Sequence edits in a minibinder against Youngiibacter prolyl-tRNA synthetase

The starting design was an 83-residue minibinder, modelled with its β-strands and their connecting loops against a prolyl-tRNA synthetase from Youngiibacter (the sequence used may be a single domain). All structures, and the effects of every sequence change, were computed rather than measured.

Target sequence: MYRIEEVIGLLDSRGIEYEIERHVPVYTIEEMDALKLPFSDLVVKNLFLRDYKGREHFLVVLRKDKNADLKKLKGIIGSTPLSFASEDRLSKYLGLSKGEVTPFGVLNDESHSVRVYIDKDVVSDGKLAIHPNDNRATVLIGILDLIGLIEGYGTEVRTIDLEGDCNG

Starting design: MVEELIKEAERILKEIFGKDVEIEYKRFKNSIFYRIKDKKGNVRAYAELSYRDGEYYLRVLDLEKGTLKPIRKPLEELKKLLR

The two are predicted to dock like this:
């Protein structure tokens, strides 16, 4: 099971550069912003979704200032109607609790059943700030390092184009 | 010296994606992150030049290759392949 120490150990063993900030537990983007972390502008939203029958699960990564339209997202990823997955599903598939949703959670997805979709704006930023499977810390990591790591563990990753507002 | 590596990586990326692509980059502490744009300004690929264990590596994420996976290769190896 990958918890914070196992995530960090993996990054170290692979020679992956990262920055880490430890902090009080946070559950929302607003709480995260209030921390005023050095890399706050690179903090992202992570949405854990399921299809209509609950047979397939998706992790969608986007900038914190964007909103995901689940109807449009359904068309982009080619799924049946989407909804947010329950906390029980979050625990079952990713080994995470509420407030901990992160792409690093796929390291606990032994069946590689969760597919990861990353908005092109996040990729274009070059780095992102995500929890290391623990909402009392935040890791700044290069996007290509993250993609390479989770694909190497067997997880499907795709870059998508989420339609954002005109300012960005 | 760093500037020469940035330019060499740009040369390699132009050999991969075509001489008419536009390449922009950001500097991070220990890496350079590239965006490769087509003539219309759409991003065609991303790349990263990074330093690890005394060597430089260039990695490429080509958005047109179906499932988009990063390709990590040592810079010196890429230079040999693209002479």

Binder residues Phe28, Phe33 and Tyr46 covered the target stretch from Val123 to Lys127, where binder Arg35 hydrogen-bonded to the Ser124 backbone. Phe33 also reached a second target helix at Ile143 and Leu144. Along that helix, binder Leu61 lay against Leu144 and Pro70 against Ile147, while Arg52, Arg59 and Arg72 formed salt bridges with Asp145. Elsewhere, binder Asn30 hydrogen-bonded to target Glu17, and binder Leu63 rested on target Thr159. Every edit was made in the binder, on the current lead, which was initially the starting design.

(1) For p.Ala47Val with p.Leu63Ile, predicted binding went down. Valine in strand 3 only grazed target Leu144, as alanine had. In the loop, Ile63 did not maintain leucine's contact with target Thr159, and binder Arg59 lost its hydrogen bond to the Leu144 backbone. Isoleucine branches closer to the backbone and may have fitted less well, but the two edits could not be separated. Neither was kept.

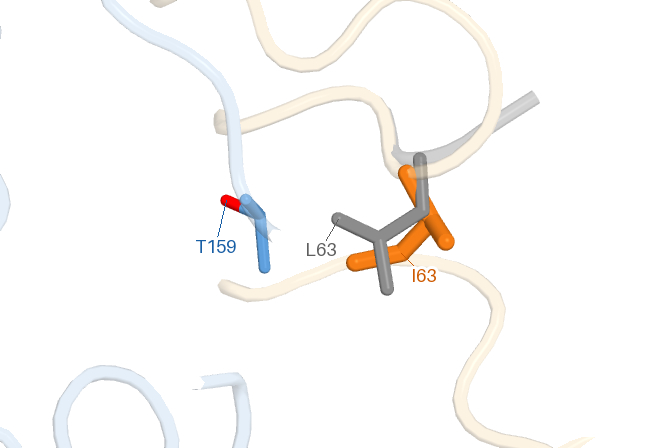
The p.Leu63Ile site beside target Thr159, with the old side chain in gray, the new one in orange and the target in blue. Each close-up shows one of several predicted models, with close polar atoms joined by dashes; a bond that most other predictions lack is treated as absent in the text.

(2) The pair p.Phe33Tyr and p.Thr67Met outperformed the current lead in the prediction. In strand 2, Tyr33 preserved the ring's packing against target Gly126, Ile143 and Leu144 and added a hydrogen bond to the Val123 backbone. In strand 5, Thr67 had only brushed target Glu151, whereas the longer, nonpolar methionine lay against Leu144 and Ile147. Either gain could have offset the loss of the hydrogen bond from binder Arg59 to the Leu144 backbone. Both edits were carried forward.

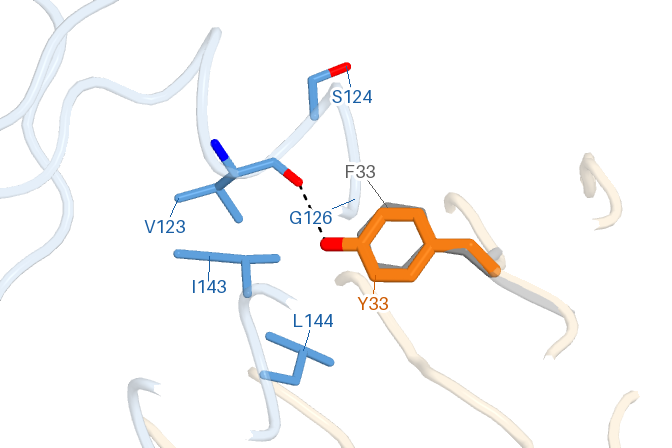
The p.Phe33Tyr site with target Val123, Ser124, Gly126, Ile143 and Leu144.

(3) With p.Lys29His in place, modelled binding was much weaker than for the current lead. This loop lysine had made only marginal contact with target Glu19, and histidine made no lasting contact. Replacing a positive charge with a mostly neutral ring might have removed a longer-range attraction, but the contacts did not account for so large a drop. Lys29 was retained.

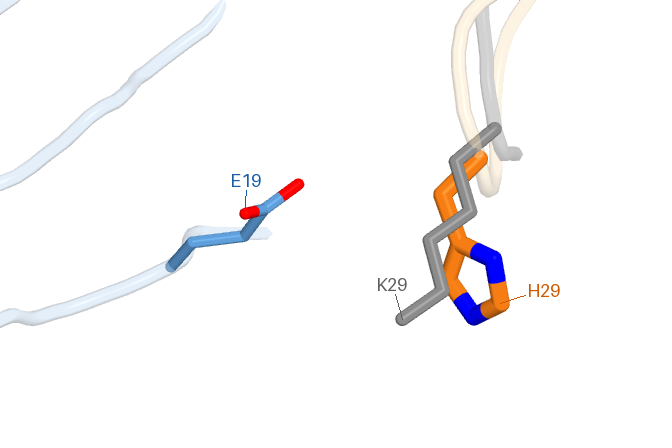
The p.Lys29His site near target Glu19.

(4) The mutant carrying p.Lys26Phe and p.Arg59Thr was predicted to be by far the weaker binder, and it could not be placed reliably on the target. In the current lead, Lys26 in strand 1 hydrogen-bonded to the backbone of target Ser124 and Asp125, while Arg59 in strand 4 lay against Leu144 and paired with Asp145. Phenylalanine has no side-chain donor, and threonine is short and uncharged, so both polar attachments were probably lost. Their separate costs were unresolved, and both edits were discarded.

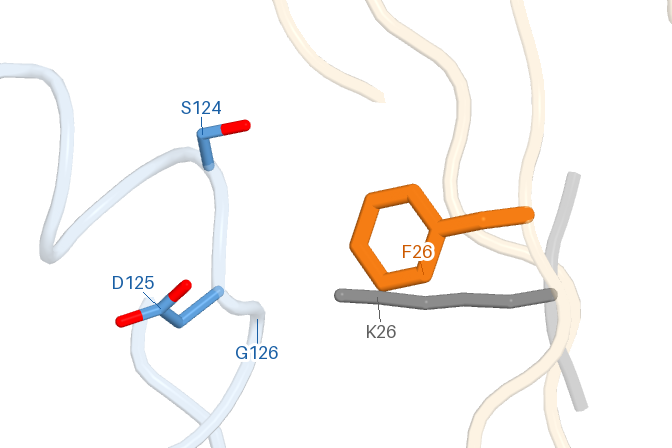
The p.Lys26Phe site with target Ser124, Asp125 and Gly126.

(5) In terms of predicted binding, p.Lys26Arg made the design far inferior to the current lead. Arginine kept the positive charge, yet it merely skimmed target Asp125 and reproduced neither of lysine's backbone hydrogen bonds. Charge alone therefore seemed insufficient. The compact ammonium tip of lysine may fit the target's backbone carbonyls in a way that the broad, flat guanidinium group cannot. Lys26 stayed.

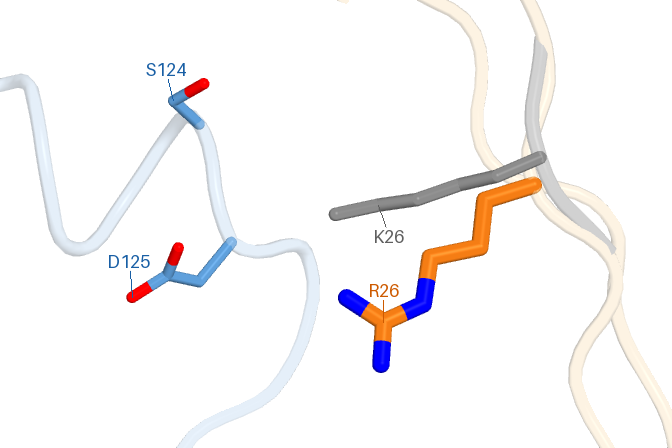
The p.Lys26Arg site with target Ser124 and Asp125.

(6) For p.Lys26Tyr, computed binding fell sharply, and no dependable binding arrangement emerged. Tyrosine can donate a hydrogen bond, but its neutral hydroxyl sits on a rigid ring and presumably could not replace lysine at the backbone of target Ser124 and Asp125. Together with the phenylalanine and arginine mutants, this suggested a need for both the charge and the shape of lysine. The edit was dropped.

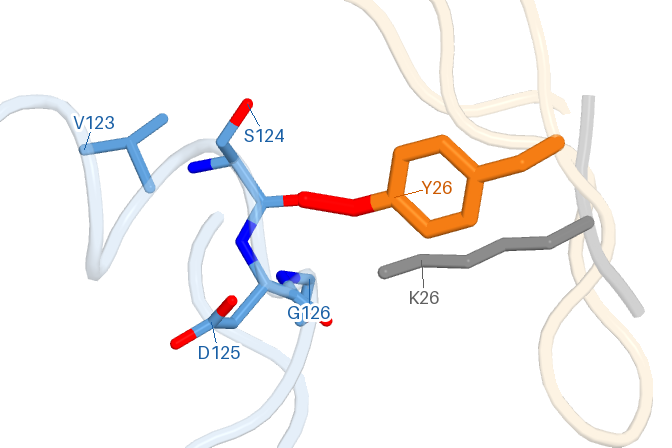
The p.Lys26Tyr site with target Val123, Ser124, Asp125 and Gly126.

(7) The edit p.Leu61Lys was predicted to underperform the current lead by a wide margin. Leu61 in strand 4 had packed against target Leu144, and with lysine there the position of the binder became uncertain. A likely reason was that a charged group had entered a hydrophobic contact, where shedding water is costly without an acidic partner. Leucine was kept.

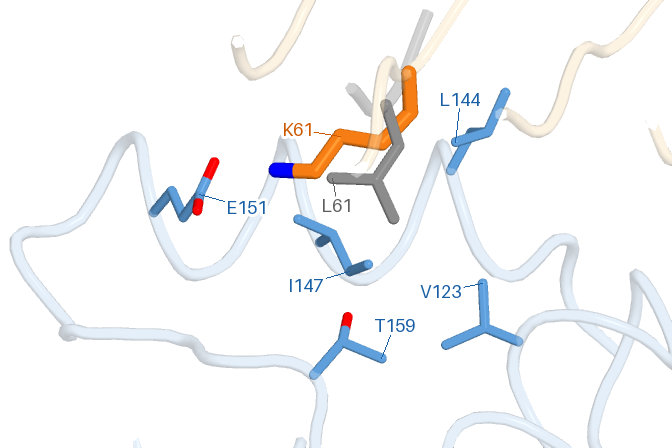
The p.Leu61Lys site with target Val123, Leu144, Ile147, Glu151 and Thr159.

(8) With p.Arg59Lys in place, predicted binding was stronger than for the current lead. Lysine preserved the salt bridge with target Asp145 and packed against that residue, whereas arginine had rested on Leu144. Binder Arg52 meanwhile lost its own bridge to Asp145. The slimmer lysine may have paired more comfortably with the carboxylate, although the contacts did not clearly explain the gain. This mutant became the current lead.

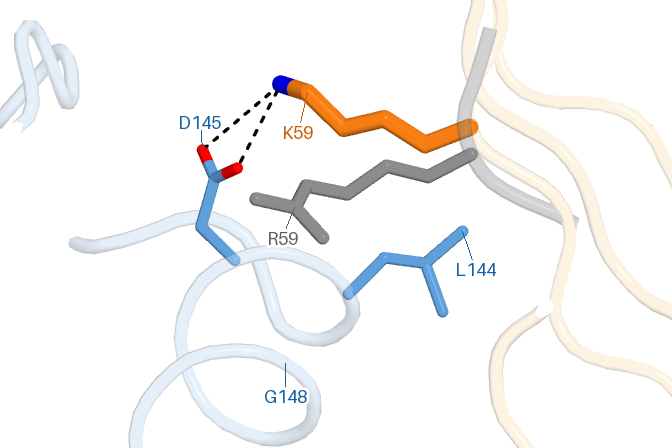
The p.Arg59Lys site with target Leu144, Asp145 and Gly148.

(9) Built from that lead, the p.Tyr46Asn mutant was expected to be a much weaker binder and had no well-defined position on the target. Tyr46 in strand 3 had laid its ring against target Val123 and Ser124. Asparagine is shorter and more polar, and probably could not cover the same surface, particularly the nonpolar valine. The edit was not adopted.

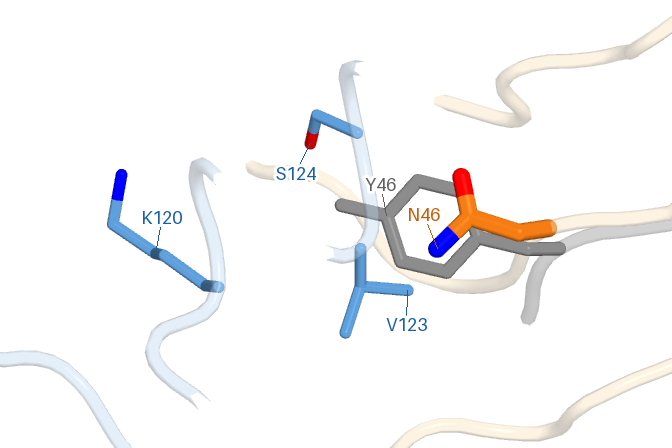
The p.Tyr46Asn site with target Lys120, Val123 and Ser124.

(10) In terms of modelled binding, p.Ala47Phe with p.Leu63Tyr left the design inferior to the current lead. Tyr63 kept the packing against target Thr159 and added a hydrogen bond to it, while Phe47 lost alanine's faint contact with Leu144. Farther away, binder Lys26 exchanged its backbone hydrogen bonds to target Ser124 and Asp125 for a salt bridge with Asp125. That exchange may have outweighed the new bond, but it could not be assigned to either edit. Both were set aside.

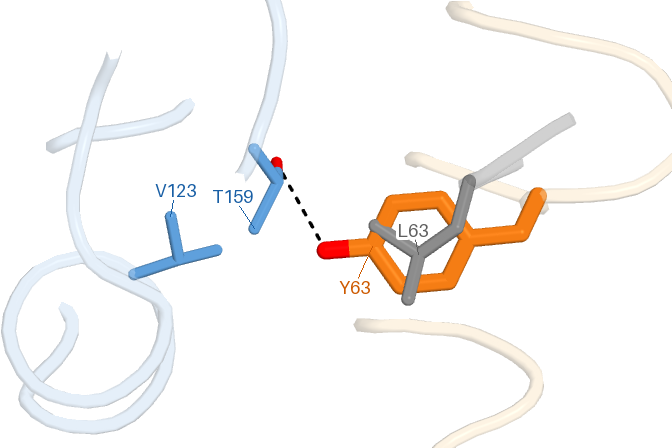
The p.Leu63Tyr site with target Val123 and Thr159.

(11) For p.Gly66Leu, predicted binding decreased. Gly66 in strand 5 had sat just within reach of target Glu151, and leucine found no stable partner. Binder Met67 came away from target Leu144 and Ile147, and Leu63 from Thr159. New contacts, from binder Arg52 to Gly15, Pro70 to Leu144 and the Lys69 backbone to Glu151, apparently did not compensate. Glycine tolerates backbone shapes that leucine does not, and may have been positioning its neighbors. It was retained.

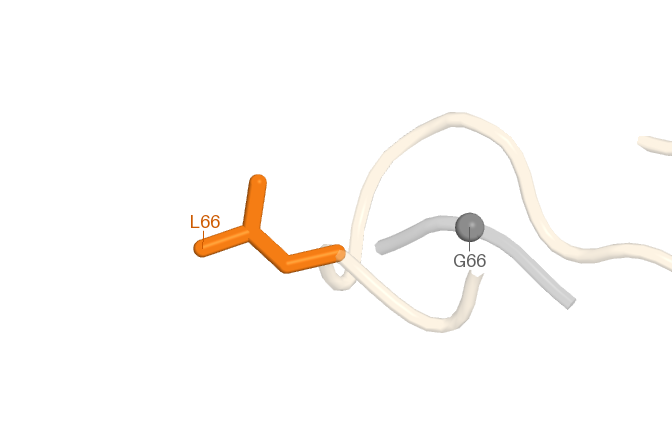
The p.Gly66Leu site, with the old binder laid onto the new pose and no target residue close enough to be drawn.

(12) The edit p.Phe28Ala underperformed the current lead in the model. The ring in strand 1 had covered target Gly126 and Lys127, and alanine held no contact with either. Binder Lys26 also lost its hydrogen bond to the Asp125 backbone, and Tyr33 lost both its bond to Val123 and its packing on Ile143. Although the Met67 backbone gained a hydrogen bond to target Glu151, the pattern suggested that Phe28 helped seat the surrounding side chains. The lead was unchanged.

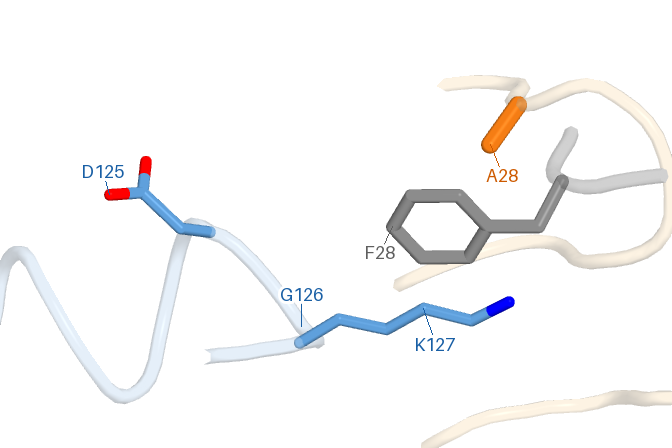
The p.Phe28Ala site with target Asp125, Gly126 and Lys127.

(13) With p.Tyr33Ile and p.Met67Glu in place, computed binding was far weaker than for the current lead, and the modelled complex was unreliable. Isoleucine lacked the hydroxyl that had bonded to the target Val123 backbone and the ring that had spanned Ser124, Gly126, Ile143 and Leu144. Glutamate put a negative charge where methionine had met target Leu144 and Ile147, on an already acidic helix. Either change could have been responsible, and neither was carried forward.

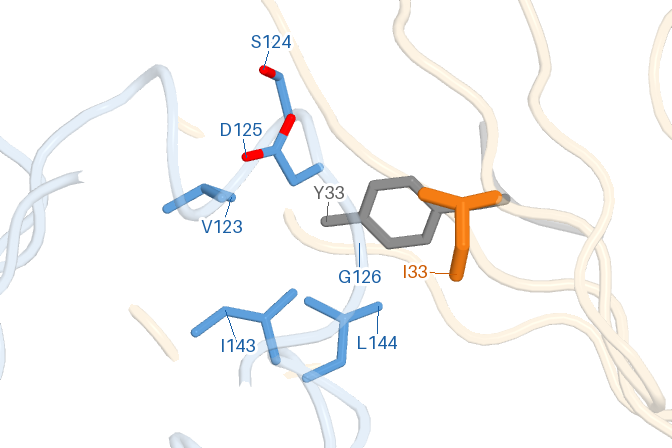
The p.Tyr33Ile site with target Val123, Ser124, Asp125, Gly126, Ile143 and Leu144.

(14) The p.Phe28Tyr mutant was predicted to be the weaker binder relative to the current lead. Tyrosine stayed against target Lys127 and gained a hydrogen bond to the Asp125 backbone, but no longer packed on Gly126. Both alanine and tyrosine had thus given up this glycine contact. Because glycine has no side chain, a ring can lie close to its backbone, and that fit may have been worth more than the added bond. Phe28 remained.

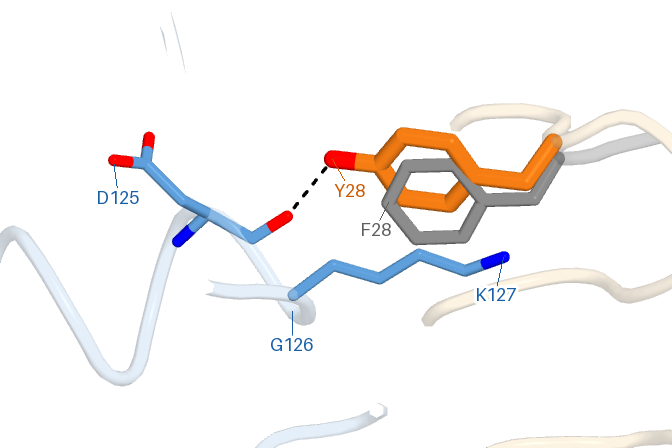
The p.Phe28Tyr site with target Asp125, Gly126 and Lys127.

(15) In terms of expected binding, the reversion p.Tyr33Phe made the design inferior to the current lead. Phenylalanine still packed against target Val123, Ser124, Gly126, Ile143 and Leu144, but could not hydrogen-bond to the Val123 backbone. This edit isolated the hydroxyl and supported a contribution from Tyr33 in mutant 2, while leaving the share of Met67 unknown. Tyrosine was kept.

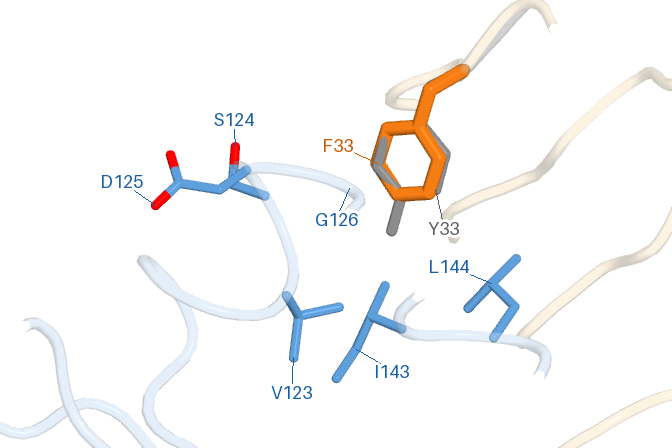
The p.Tyr33Phe site with target Val123, Ser124, Asp125, Gly126, Ile143 and Leu144.

(16) For p.Ala47Trp, modelled binding declined. Tryptophan lost alanine's light contact with target Leu144 and made no persistent one of its own. Other changes looked favorable: binder Lys26 gained a salt bridge with Asp125, Arg35 packed on Ser124, Tyr46 hydrogen-bonded to Ser124, and Glu48 moved away from the like-charged Asp145. The contacts therefore did not explain the decline. Extra bulk may have disturbed the binder itself, which would also fit the valine and phenylalanine mutants. Ala47 was retained.

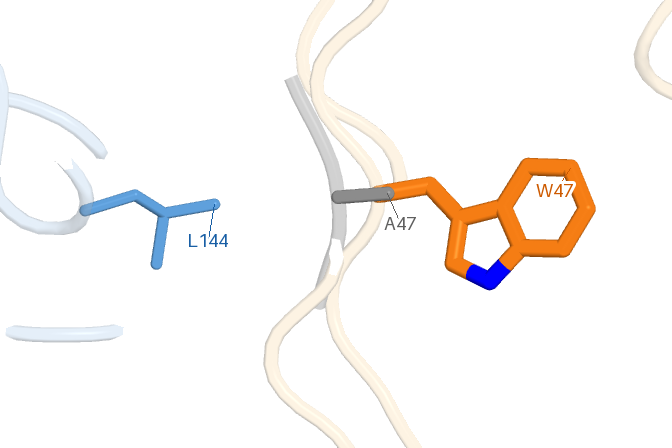
The p.Ala47Trp site near target Leu144.

The best design overall was mutant 8, carrying p.Phe33Tyr, p.Arg59Lys and p.Thr67Met. It was predicted to bind far better than the starting design, and its interface was modelled with confidence.

Final design: MVEELIKEAERILKEIFGKDVEIEYKRFKNSIYYRIKDKKGNVRAYAELSYRDGEYYLKVLDLEKGMLKPIRKPLEELKKLLR

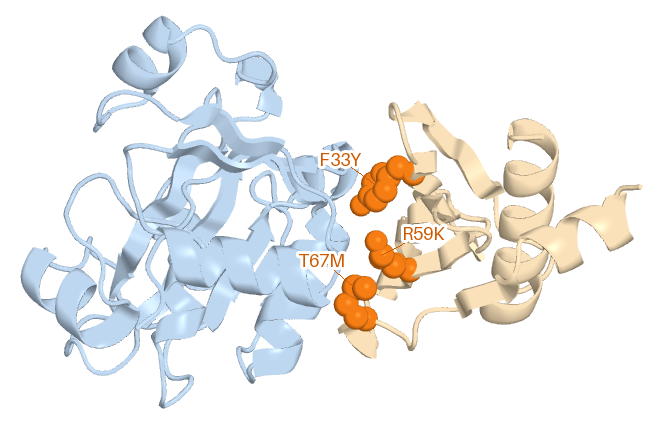
The whole final complex, with the target in pale blue, the binder in pale orange and the side chains that differ from the start as orange spheres.

At the target stretch from Val123 to Lys127, the predictions favored aromatic cover combined with precise hydrogen bonds to the backbone. In the binder, this meant lysine at 26 for Ser124 and Asp125, phenylalanine at 28 over Gly126 and Lys127, tyrosine at 33 bonding to Val123 and reaching the second helix, and tyrosine at 46 against Val123 and Ser124. On that second helix, they favored nonpolar side chains against target Leu144 and Ile147, supplied by binder Leu61 and Met67, and lysine at 59 opposite Asp145. Binder Lys29, Ala47 and Gly66 were best left alone despite their minimal contact, and neither replacement of Leu63 appeared in an improved mutant.

The predictions argued against shrinking the aromatic residues, placing charge on the hydrophobic patch, and adding bulk at binder positions 47 or 66. They also cautioned against treating lysine and arginine, or phenylalanine and tyrosine, as interchangeable, since the preferred member of each pair depended on the position.